The target is the bacterial UPF0102 protein C0617_16230.

Target sequence: MTEERLSLGRWGEEQASRFLRRKGMKILDRNMRTPVGEIDIVARLGKTLVFVEVKTRSSDAFGSPQEAVGPAKQRQILRTAQWYLGAGKGRGLQPRFDVVAVRPGQGGAASIEHIEDAFGA

Starting nanobody, numbered sequentially along its chain: QLQLVESGGGLVQAGGSMRLSCAASGFTGYYRMGWHRQAPGKQRELVAKINVDTKTYDDSVKGRFTISRDNTKNTVYLQMNSLKVEDTAVYYCAASIFDVNGYTTYWGQGTQVTVSS

In silico complex, binder last:
């Protein structure tokens, strides 16, 4: 179970990364860690700095079609993004917080839902 | 120096239409824009917001209101159709910037929209 969840998570992040590149984003960082938290993917689209939370699920793991990110995780992501900016990264870019939900589809293809501007003020 | 200037509000009969405009000046970089409203005795609530690729609406206005943005004029619009008495409120233009201090929302002065039956 633990190894399967770690493997599924890594697969999901790779699928999300490929999807975001196909949308024209440049991936700047993956599994970006700071003293205050971690962000799954940091990407750039033009003048937008996109912080992405990847939600990977099996067909039976989570029931929510919206793949919501809870308030505590949202606060952690926002705090981590502030740290990232405080380190001098992403100057001149406007942050946005996205969610990418990934699950296995037919024929091994991923089923992806991209929720742009999923949370924030 | 940072300014949001709303225009277009006023009195309108139920079933009518109205277009609000908000011109932004003094902002640098990309920023989120939207419209909120506050009815008497109620909390200010999101009506619509627009980002690069996505428009988001409160359920109460879907299908009746349309947000749009003209980046060459740094102006956001709210086209309001099929207006109801319940839409009566002060409408505020908002711009939101995220930085090392988190989110800061800048507000216009607000424009009154009154829908009479």
């Amino acid at each position: 179970m633990t190894e399967e969840r770690l493997s599924l998570g890594r697969w999901g992040e790779e699928q999300a990364s490929r999807f975001l590149r196909r949308k024209g984003m440049k991936i700047l960082d993956r599994n970006m860690r700071t003293p205050v938290g971690e962000i799954d993917i940091v990407a750039r689209l033009g003048k937008t700095l996109v912080f992405v939370e990847v939600k990977t699920r099996s067909s039976d793991a989570f029931g929510s079609p919206q793949e919501a990110v809870g308030p505590a995780k949202q606060r952690q992501i926002l705090r981590t993004a502030q740290w990232y900016l405080g380190a001098g990264k992403g100057r001149g870019l406007q942050p946005r917080f996205d969610v990418v939900a990934v699950r296995p589809g037919q024929g091994g293809a991923a089923s992806i839902e991209h929720i742009e501007d999923a949370f924030g003020a | 120096q940072l300014q949001l200037v709303e225009s277009g509000g006023g009195l309108v009969q139920a079933g009518g239409s109205m277009r609000l405009s908000c011109a932004a000046s003094g902002f640098t970089g990309y920023y989120r824009m939207g419209w909120h409203r506050q009815a008497p005795g109620k909390q200010r609530e999101l009506v619509a917001k627009i980002n690069v690729d996505t428009k988001t609406y409160d359920d109460s206005v879907k299908g009746r209101f349309t947000i749009s943005r003209d980046n060459t004029k740094n102006t956001v619009y709210l086209q309001m159709n099929s207006l109801k008495v319940e839409d009566t409120a002060v409408y505020y233009c908002a711009a939101s910037i995220f930085d090392v201090n988190g989110y800061t929302t800048y507000w216009g002065q607000g424009t009154q929209v009154t829908v009479s039956s």

All structures and outcomes here are computed rather than measured, with each effect resting on how a prediction rates the interface.

## Step 1: V100P+N101Y

Problem: What does V100P+N101Y, in the binder's CDR3 loop, do to the starting design?

Solution: The pair is expected to hurt. P100 keeps the backbone hydrogen bond to target Q82 and the packing on target L85, and adds contact with target G86. Y101, like the asparagine before it, only grazes Q82. Binder N51 and V52 also gain contact with target Q94, so the contacts do not explain the loss. The starting nanobody remains the working design.

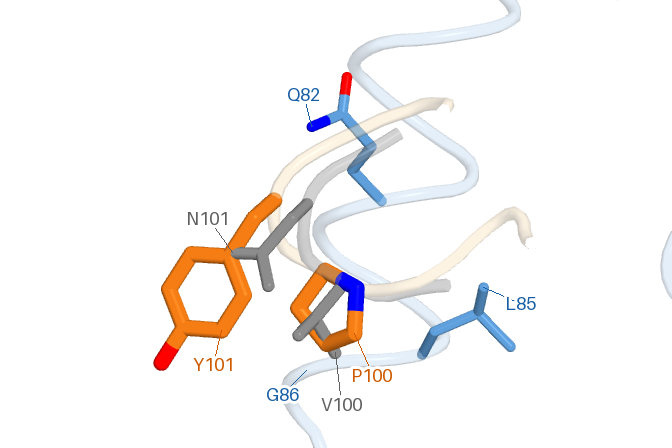
V100P+N101Y is shown beside target Q82, L85 and G86, with old side chains in gray, new ones in orange and target residues in blue. Here and below, any dashes link polar atoms that lie close in one sampled model; the text counts only contacts that most of the models share.

## Step 2: Y30N

Problem: How does the design fare with Y30N, which trades an aromatic ring in CDR1 for a small amide?

Solution: It comes out ahead in the prediction. Y30 simply rests against target Q94, whereas N30 touches both L93 and Q94 and hydrogen bonds to the L93 backbone. Elsewhere, binder N51 gains a hydrogen bond to the backbone of target P95, and binder R32 and V52 gain packing. A short polar side chain probably suits the accessible backbone of this target loop. Y30N enters the working design.

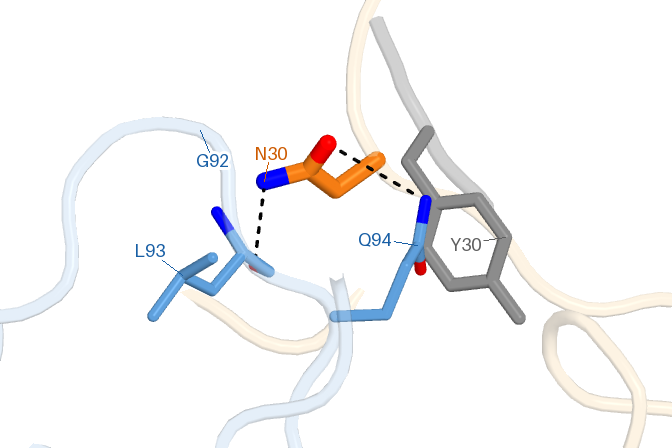
Y30N is shown near target G92, L93 and Q94, with the old binder laid onto the new pose.

## Step 3: V52N+T56K

Problem: What follows from making CDR2 more polar with V52N+T56K?

Solution: These replacements are predicted to stabilize the complex. V52 offers only packing on target Q94, while N52 hydrogen bonds to target T48, to the backbone of target K47 and, through its own backbone, to Q94. T56 hardly reaches target E116 and D117, but the longer K56 bonds to the E116 backbone and lies against D117, bringing positive charge to an acidic stretch. Either replacement could supply the gain, and both are carried forward.

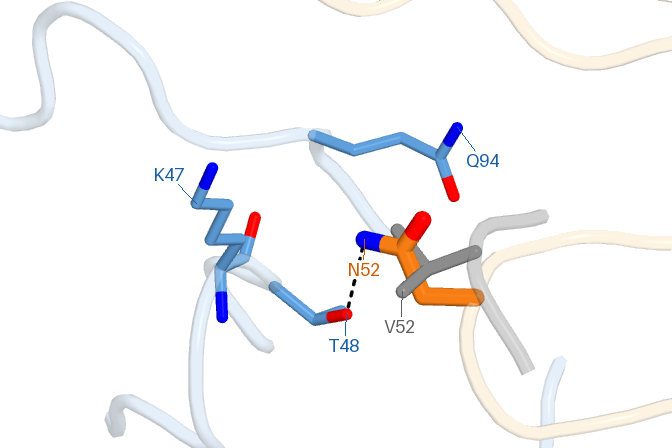
V52N is shown with target K47, T48 and Q94.

## Step 4: N30F+D99I

Problem: What is the effect of N30F+D99I, which puts hydrophobic side chains into CDR1 and CDR3?

Solution: The variant falls far behind in the prediction. F30 packs against target L85, L93 and P95, but cannot make the side-chain hydrogen bond of N30, which in the working design now goes to the backbone of target G92. Binder K49 and N52 each lose a hydrogen bond too. Position 99 has little contact before or after. The lost polar bonds may matter, but D99I could share the blame, and neither replacement is kept.

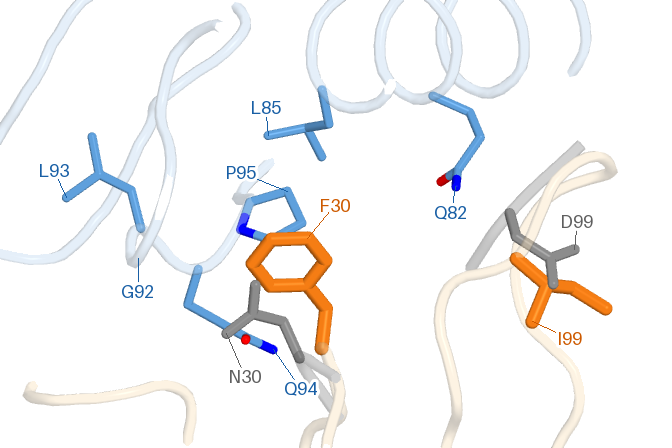
N30F+D99I is shown among target Q82, L85 and G92 to P95, with the old binder laid onto the new pose.

## Step 5: N52G+K56T

Problem: N52G+K56T removes one CDR2 side chain and shortens another. How does the complex respond?

Solution: The change is predicted to destabilize it. G52 has no stable contact, so the hydrogen bonds to target K47, T48 and Q94 disappear, and T56 gives up the bond to the backbone of target E116. Binder K49 and Y103 also lose bonds to the target's last residues, G120 and A121. This agrees with step 3 without separating the two positions. N52 and K56 stay.

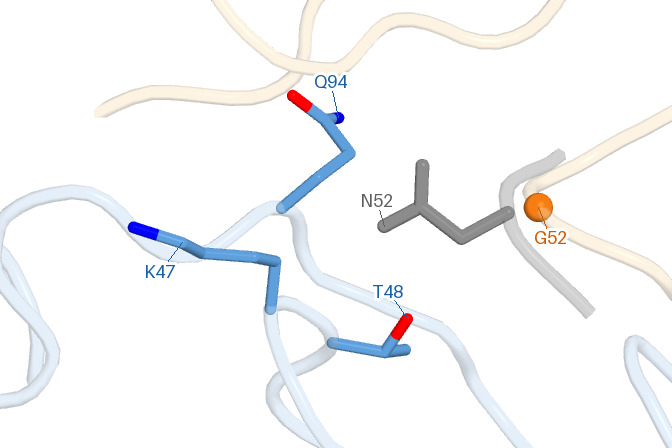
N52G is shown next to target K47, T48 and Q94.

## Step 6: G102Q

Problem: What happens when G102Q gives a CDR3 glycine a side chain?

Solution: This replacement is expected to hurt. G102 only brushes target Q82. Q102 and binder D99 both form backbone hydrogen bonds to it, but binder V100 loses its own, and binder N30 and T54 slip off target Q94 and E116, respectively. Glycine may allow a loop shape that larger residues disturb. The working design keeps G102.

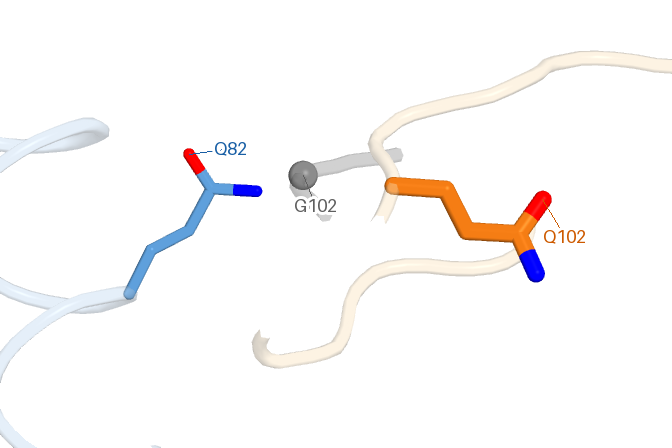
G102Q is shown beside target Q82.

## Step 7: F98M+V100Q

Problem: How does F98M+V100Q, in CDR3, compare with the working design?

Solution: It is predicted to destabilize the complex greatly. The F98 ring sits among target L78, A81, Q82 and L85 on a helix and P95 and F97 on a strand. M98 reaches only A81, Q82 and L85, while Q100 keeps the backbone bond to Q82 but leaves L85. A flexible methionine probably fills this largely hydrophobic pocket less well than a broad ring, although F98M is not tested alone. Both replacements are dropped.

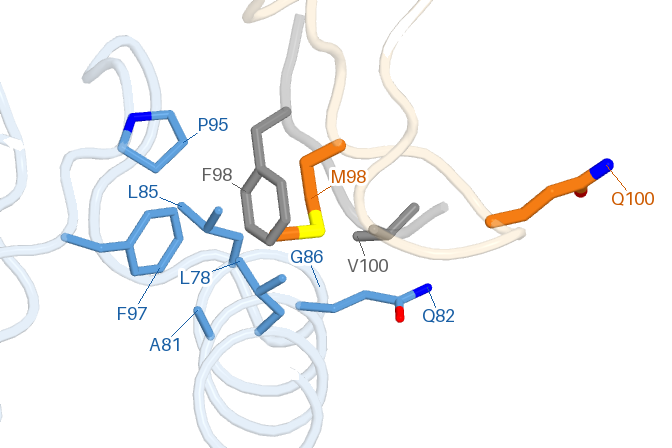
F98M+V100Q is shown with target L78, A81, Q82, L85, G86, P95 and F97.

## Step 8: N30H+N52G

Problem: What comes of N30H+N52G, which alters CDR1 and CDR2 together?

Solution: The design comes out behind in the prediction. H30 preserves the hydrogen bond to the backbone of target G92 and packs against target K47, G92 and Q94. G52 again forfeits the asparagine's hydrogen bonds, and a new bond from binder T54 to target E116 does not appear to compensate. N52G is the likelier cause, though it is not isolated. The working design is unchanged.

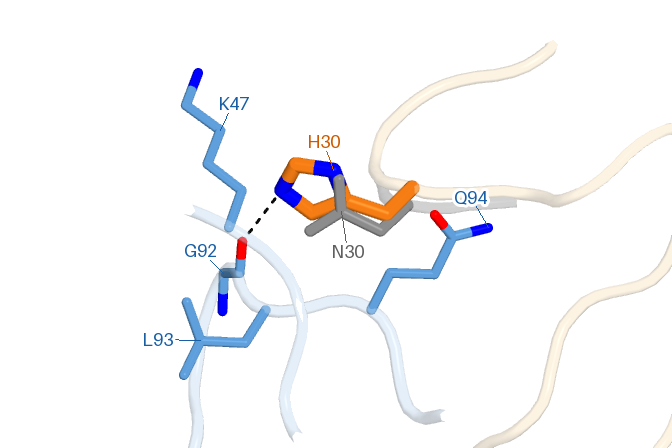
N30H is shown near target K47, G92, L93 and Q94.

## Step 9: D99H+G102R

Problem: D99H+G102R shifts CDR3 toward positive charge. What is the result?

Solution: The pair is expected to hurt badly and is discarded. D99 and G102 both skim target Q82, and D99 also skims target L85. The variant cannot be placed reliably on the target, so there are no new contacts to interpret. A disturbed CDR3 shape is one possible cause.

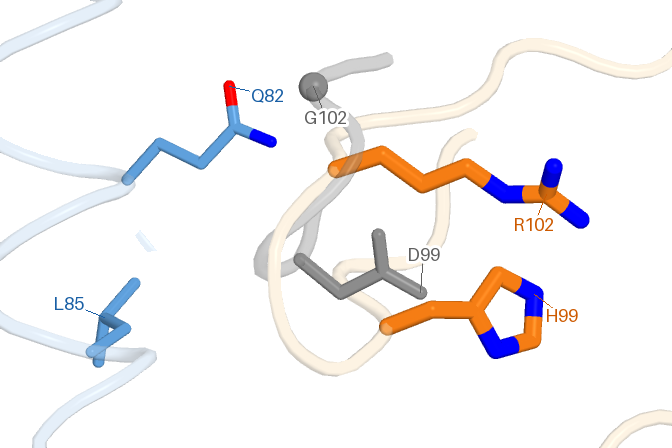
D99H+G102R is shown with target Q82 and L85.

## Step 10: T54N

Problem: What does exchanging one small polar CDR2 residue for another, T54N, do?

Solution: The prediction puts the two designs about level. T54 rests on target E116, whereas N54 hydrogen bonds to it and packs against target R96. Binder K56 adds a bond to the backbone of target D117. Extra hydrogen bonds may bring little when they replace bonds to water. T54 stays in the working design.

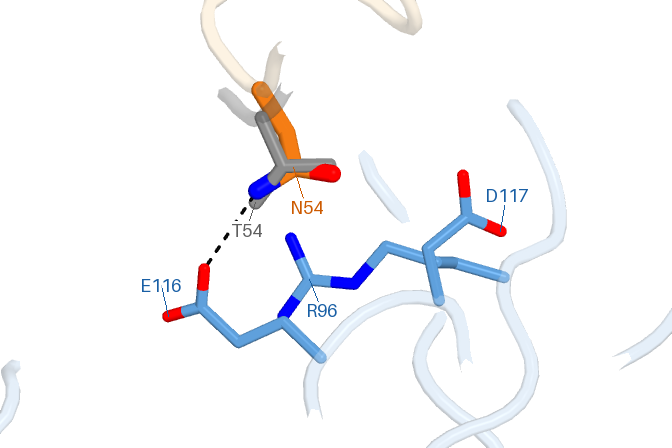
T54N is shown beside target R96, E116 and D117.

## Step 11: T54K+D99Q

Problem: How does the design respond to T54K+D99Q, which adds a lysine to CDR2 and removes an acid from CDR3?

Solution: It comes out far behind in the prediction. Beforehand, T54 touches target E116 and D99 has only marginal contact; afterward, the pose is too uncertain to explain the loss. As in steps 4 and 9, a large loss accompanies a replacement of D99. That suggests a role in supporting the loop, but a second replacement is present each time. Neither change is adopted.

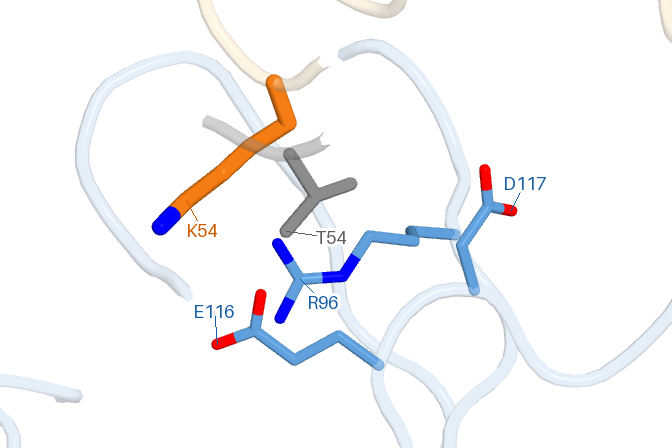
T54K is shown with target R96, E116 and D117.

## Step 12: N30Y+K56T

Problem: What happens if N30Y+K56T restores the starting residues at these CDR1 and CDR2 positions?

Solution: The reversal is predicted to destabilize the complex. Y30 lies against target G92 and Q94 without the hydrogen bond to the G92 backbone, and T56 loses the bond to the backbone of target E116. Binder N52 and Y103 each lose a bond as well. The result fits the preference for asparagine at position 30 seen in step 2, and the working design retains N30 and K56.

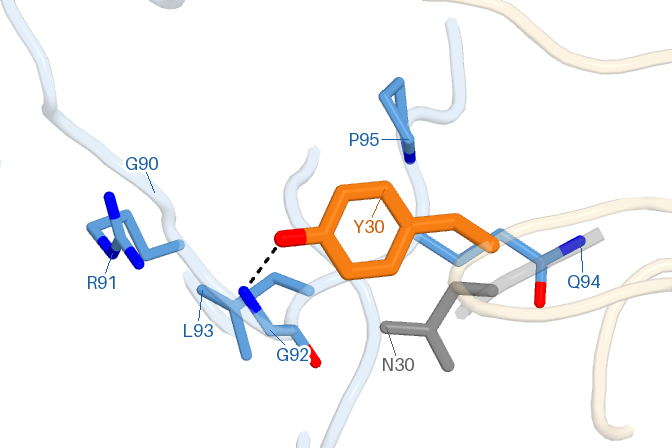
N30Y is shown along target residues G90 to P95.

## Step 13: N52D+Y103I

Problem: What is the effect of N52D+Y103I, which places an acid in CDR2 and a branched aliphatic residue in CDR3?

Solution: Together they are expected to hurt. D52 forms a salt bridge with target K47 in place of the hydrogen bonds of N52; unlike an amide, its carboxylate cannot donate one. I103 still touches target G120 and A121, but loses the tyrosine's contact with target F97 and its bond to the A121 backbone. Either loss could outweigh the salt bridge, and the pair is set aside.

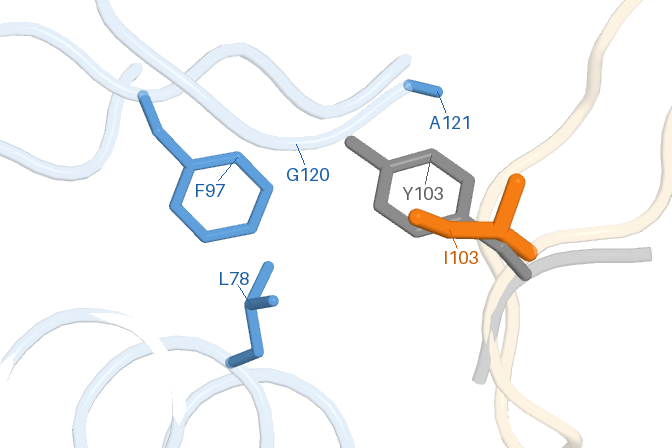
Y103I is shown among target L78, F97, G120 and A121.

## Step 14: N51L+V100A

Problem: How does N51L+V100A, with a leucine in CDR2 and a smaller side chain in CDR3, fare?

Solution: The combination is expected to help. N51 by now only grazes target Q94, R96 and D117, and L51 settles against Q94. A100 gives up packing on target L85 but keeps the backbone bond to target Q82. Binder N30 and R32 gain hydrogen bonds to the backbones of target K47 and P95, respectively, while binder Y31 and N52 lose theirs to Q94. The benefit may come from this resettling, and neither replacement can be credited alone. Both join the working design.

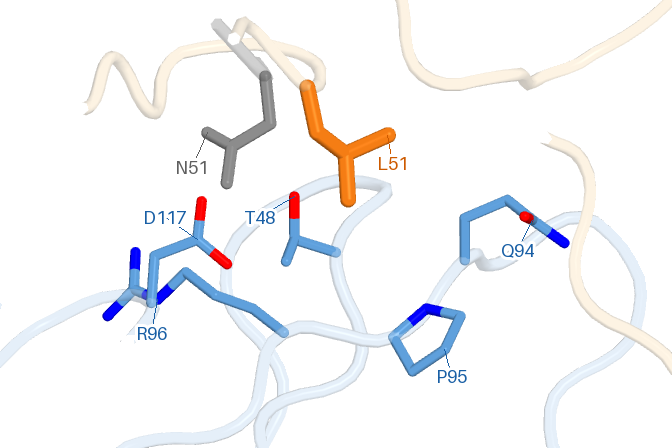
N51L is shown with target T48, Q94, P95, R96 and D117.

## Step 15: N30D+G102L

Problem: What follows from N30D+G102L, in CDR1 and CDR3?

Solution: A large destabilization is predicted, and the working design stands. N30 hydrogen bonds to the backbones of target K47 and G92, but the variant has no dependable pose to compare. Aspartate would be a poor partner for backbone carbonyls, and leucine might distort CDR3, though both explanations are conjecture.

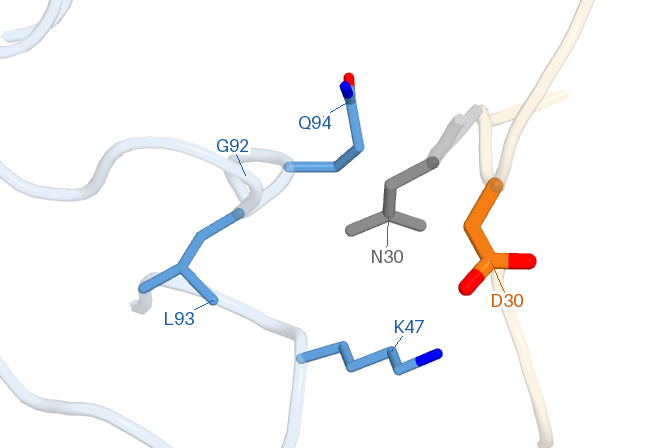
N30D is shown near target K47, G92, L93 and Q94.

## Step 16: Y31L

Problem: What does Y31L, replacing an aromatic CDR1 residue with leucine, do?

Solution: It puts the design behind in the prediction. Y31 scarcely meets target Q94, and L31 makes no lasting contact. Next door, binder N30 loses its packing on target K47 and its bond to target G92, and binder K49 loses its bond to target G120. The tyrosine may help hold other residues in position, and it is retained.

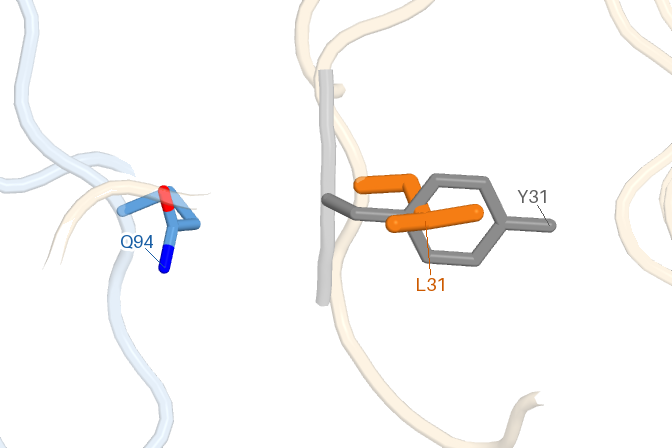
Y31L is shown beside target Q94.

## Step 17: A100R

Problem: How does a long, charged side chain in CDR3, introduced by A100R, affect the complex?

Solution: It is expected to make little difference. R100 keeps the backbone hydrogen bond to target Q82 and adds contact with target G86, while binder N30 loses its packing on target K47. A bond made by the main chain can survive very different side chains, which may explain the tolerance. A100 remains.

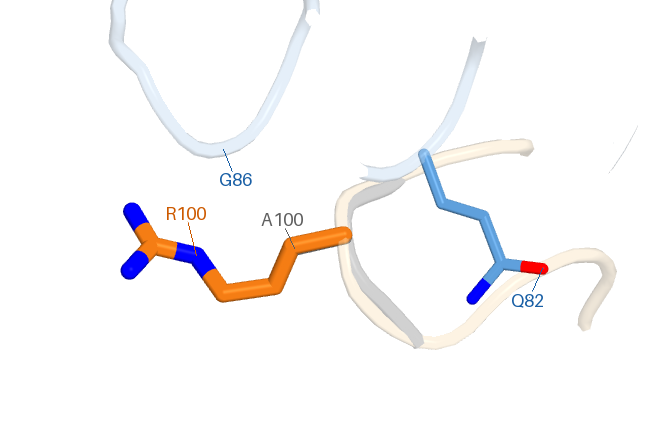
A100R is shown with target Q82 and G86.

## Step 18: Y31F+S96D

Problem: Y31F+S96D removes a hydroxyl from CDR1 and adds an acid to CDR3. What is the outcome?

Solution: The prediction leaves this variant far behind. F31, like Y31, only brushes target Q94, and D96 packs against target A121, which S96 hardly reaches. Binder R32 and K49 lose hydrogen bonds to the backbones of target P95 and G120, respectively. A new negative charge near the end of the target chain may upset this polar network, but the missing hydroxyl could also matter. Neither replacement is kept.

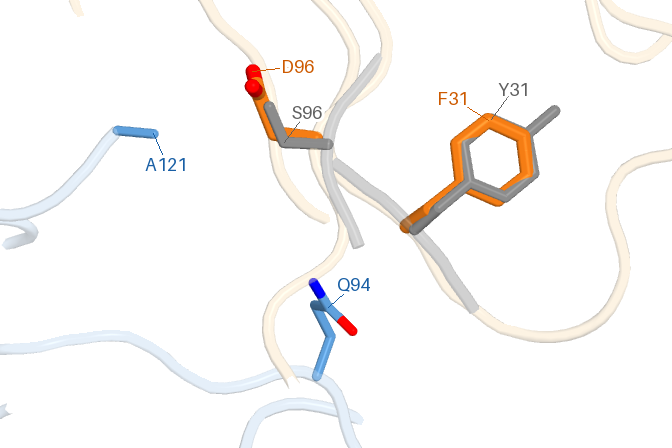
Y31F+S96D is shown near target Q94 and A121.

## What the predictions favor

The best design carries Y30N+N51L+V52N+T56K+V100A. It comes out far ahead of the starting nanobody in the prediction, with a confidently modelled interface.

Final sequence: QLQLVESGGGLVQAGGSMRLSCAASGFTGNYRMGWHRQAPGKQRELVAKILNDTKKYDDSVKGRFTISRDNTKNTVYLQMNSLKVEDTAVYYCAASIFDANGYTTYWGQGTQVTVSS

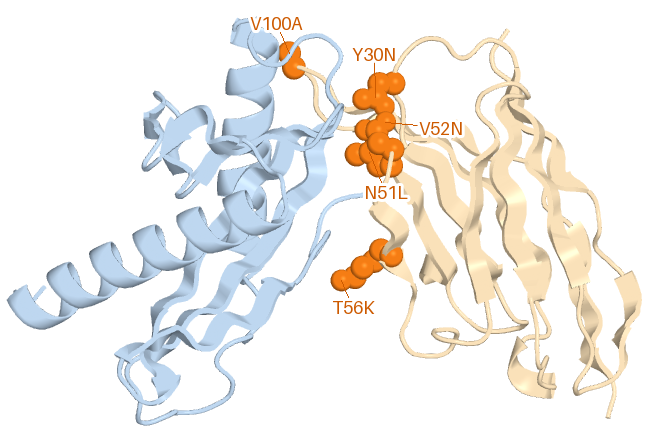
The final complex is shown with the target in pale blue, the binder in pale orange and the side chains that differ from the start as orange spheres.

The predictions favor an aromatic anchor surrounded by polar contacts, many of them to the target's backbone. Binder F98 fills the pocket lined by target L78, A81, Q82, L85, P95 and F97, and binder Y103 covers target G120 and A121. The acidic stretch at target E116 and D117 suits basic side chains: binder R32 and K49, neither of which is varied here, form salt bridges with D117, and K56 lies alongside. Small neutral amides are favored at binder positions 30 and 52, where they hydrogen bond around target K47, T48 and G92. Leucine at binder position 51 is favored together with alanine at 100, and the binder tolerates asparagine at 54 or arginine at 100.

On the binder, the predictions argue against aromatic rings at position 30, acids at 30, 52 or 96, glycine at 52, and giving up the rings at 98 and 103, although most of that evidence comes from paired replacements. They also favor leaving Y31, D99 and G102 alone: these residues hardly touch the target, yet every variant that replaces one comes out behind.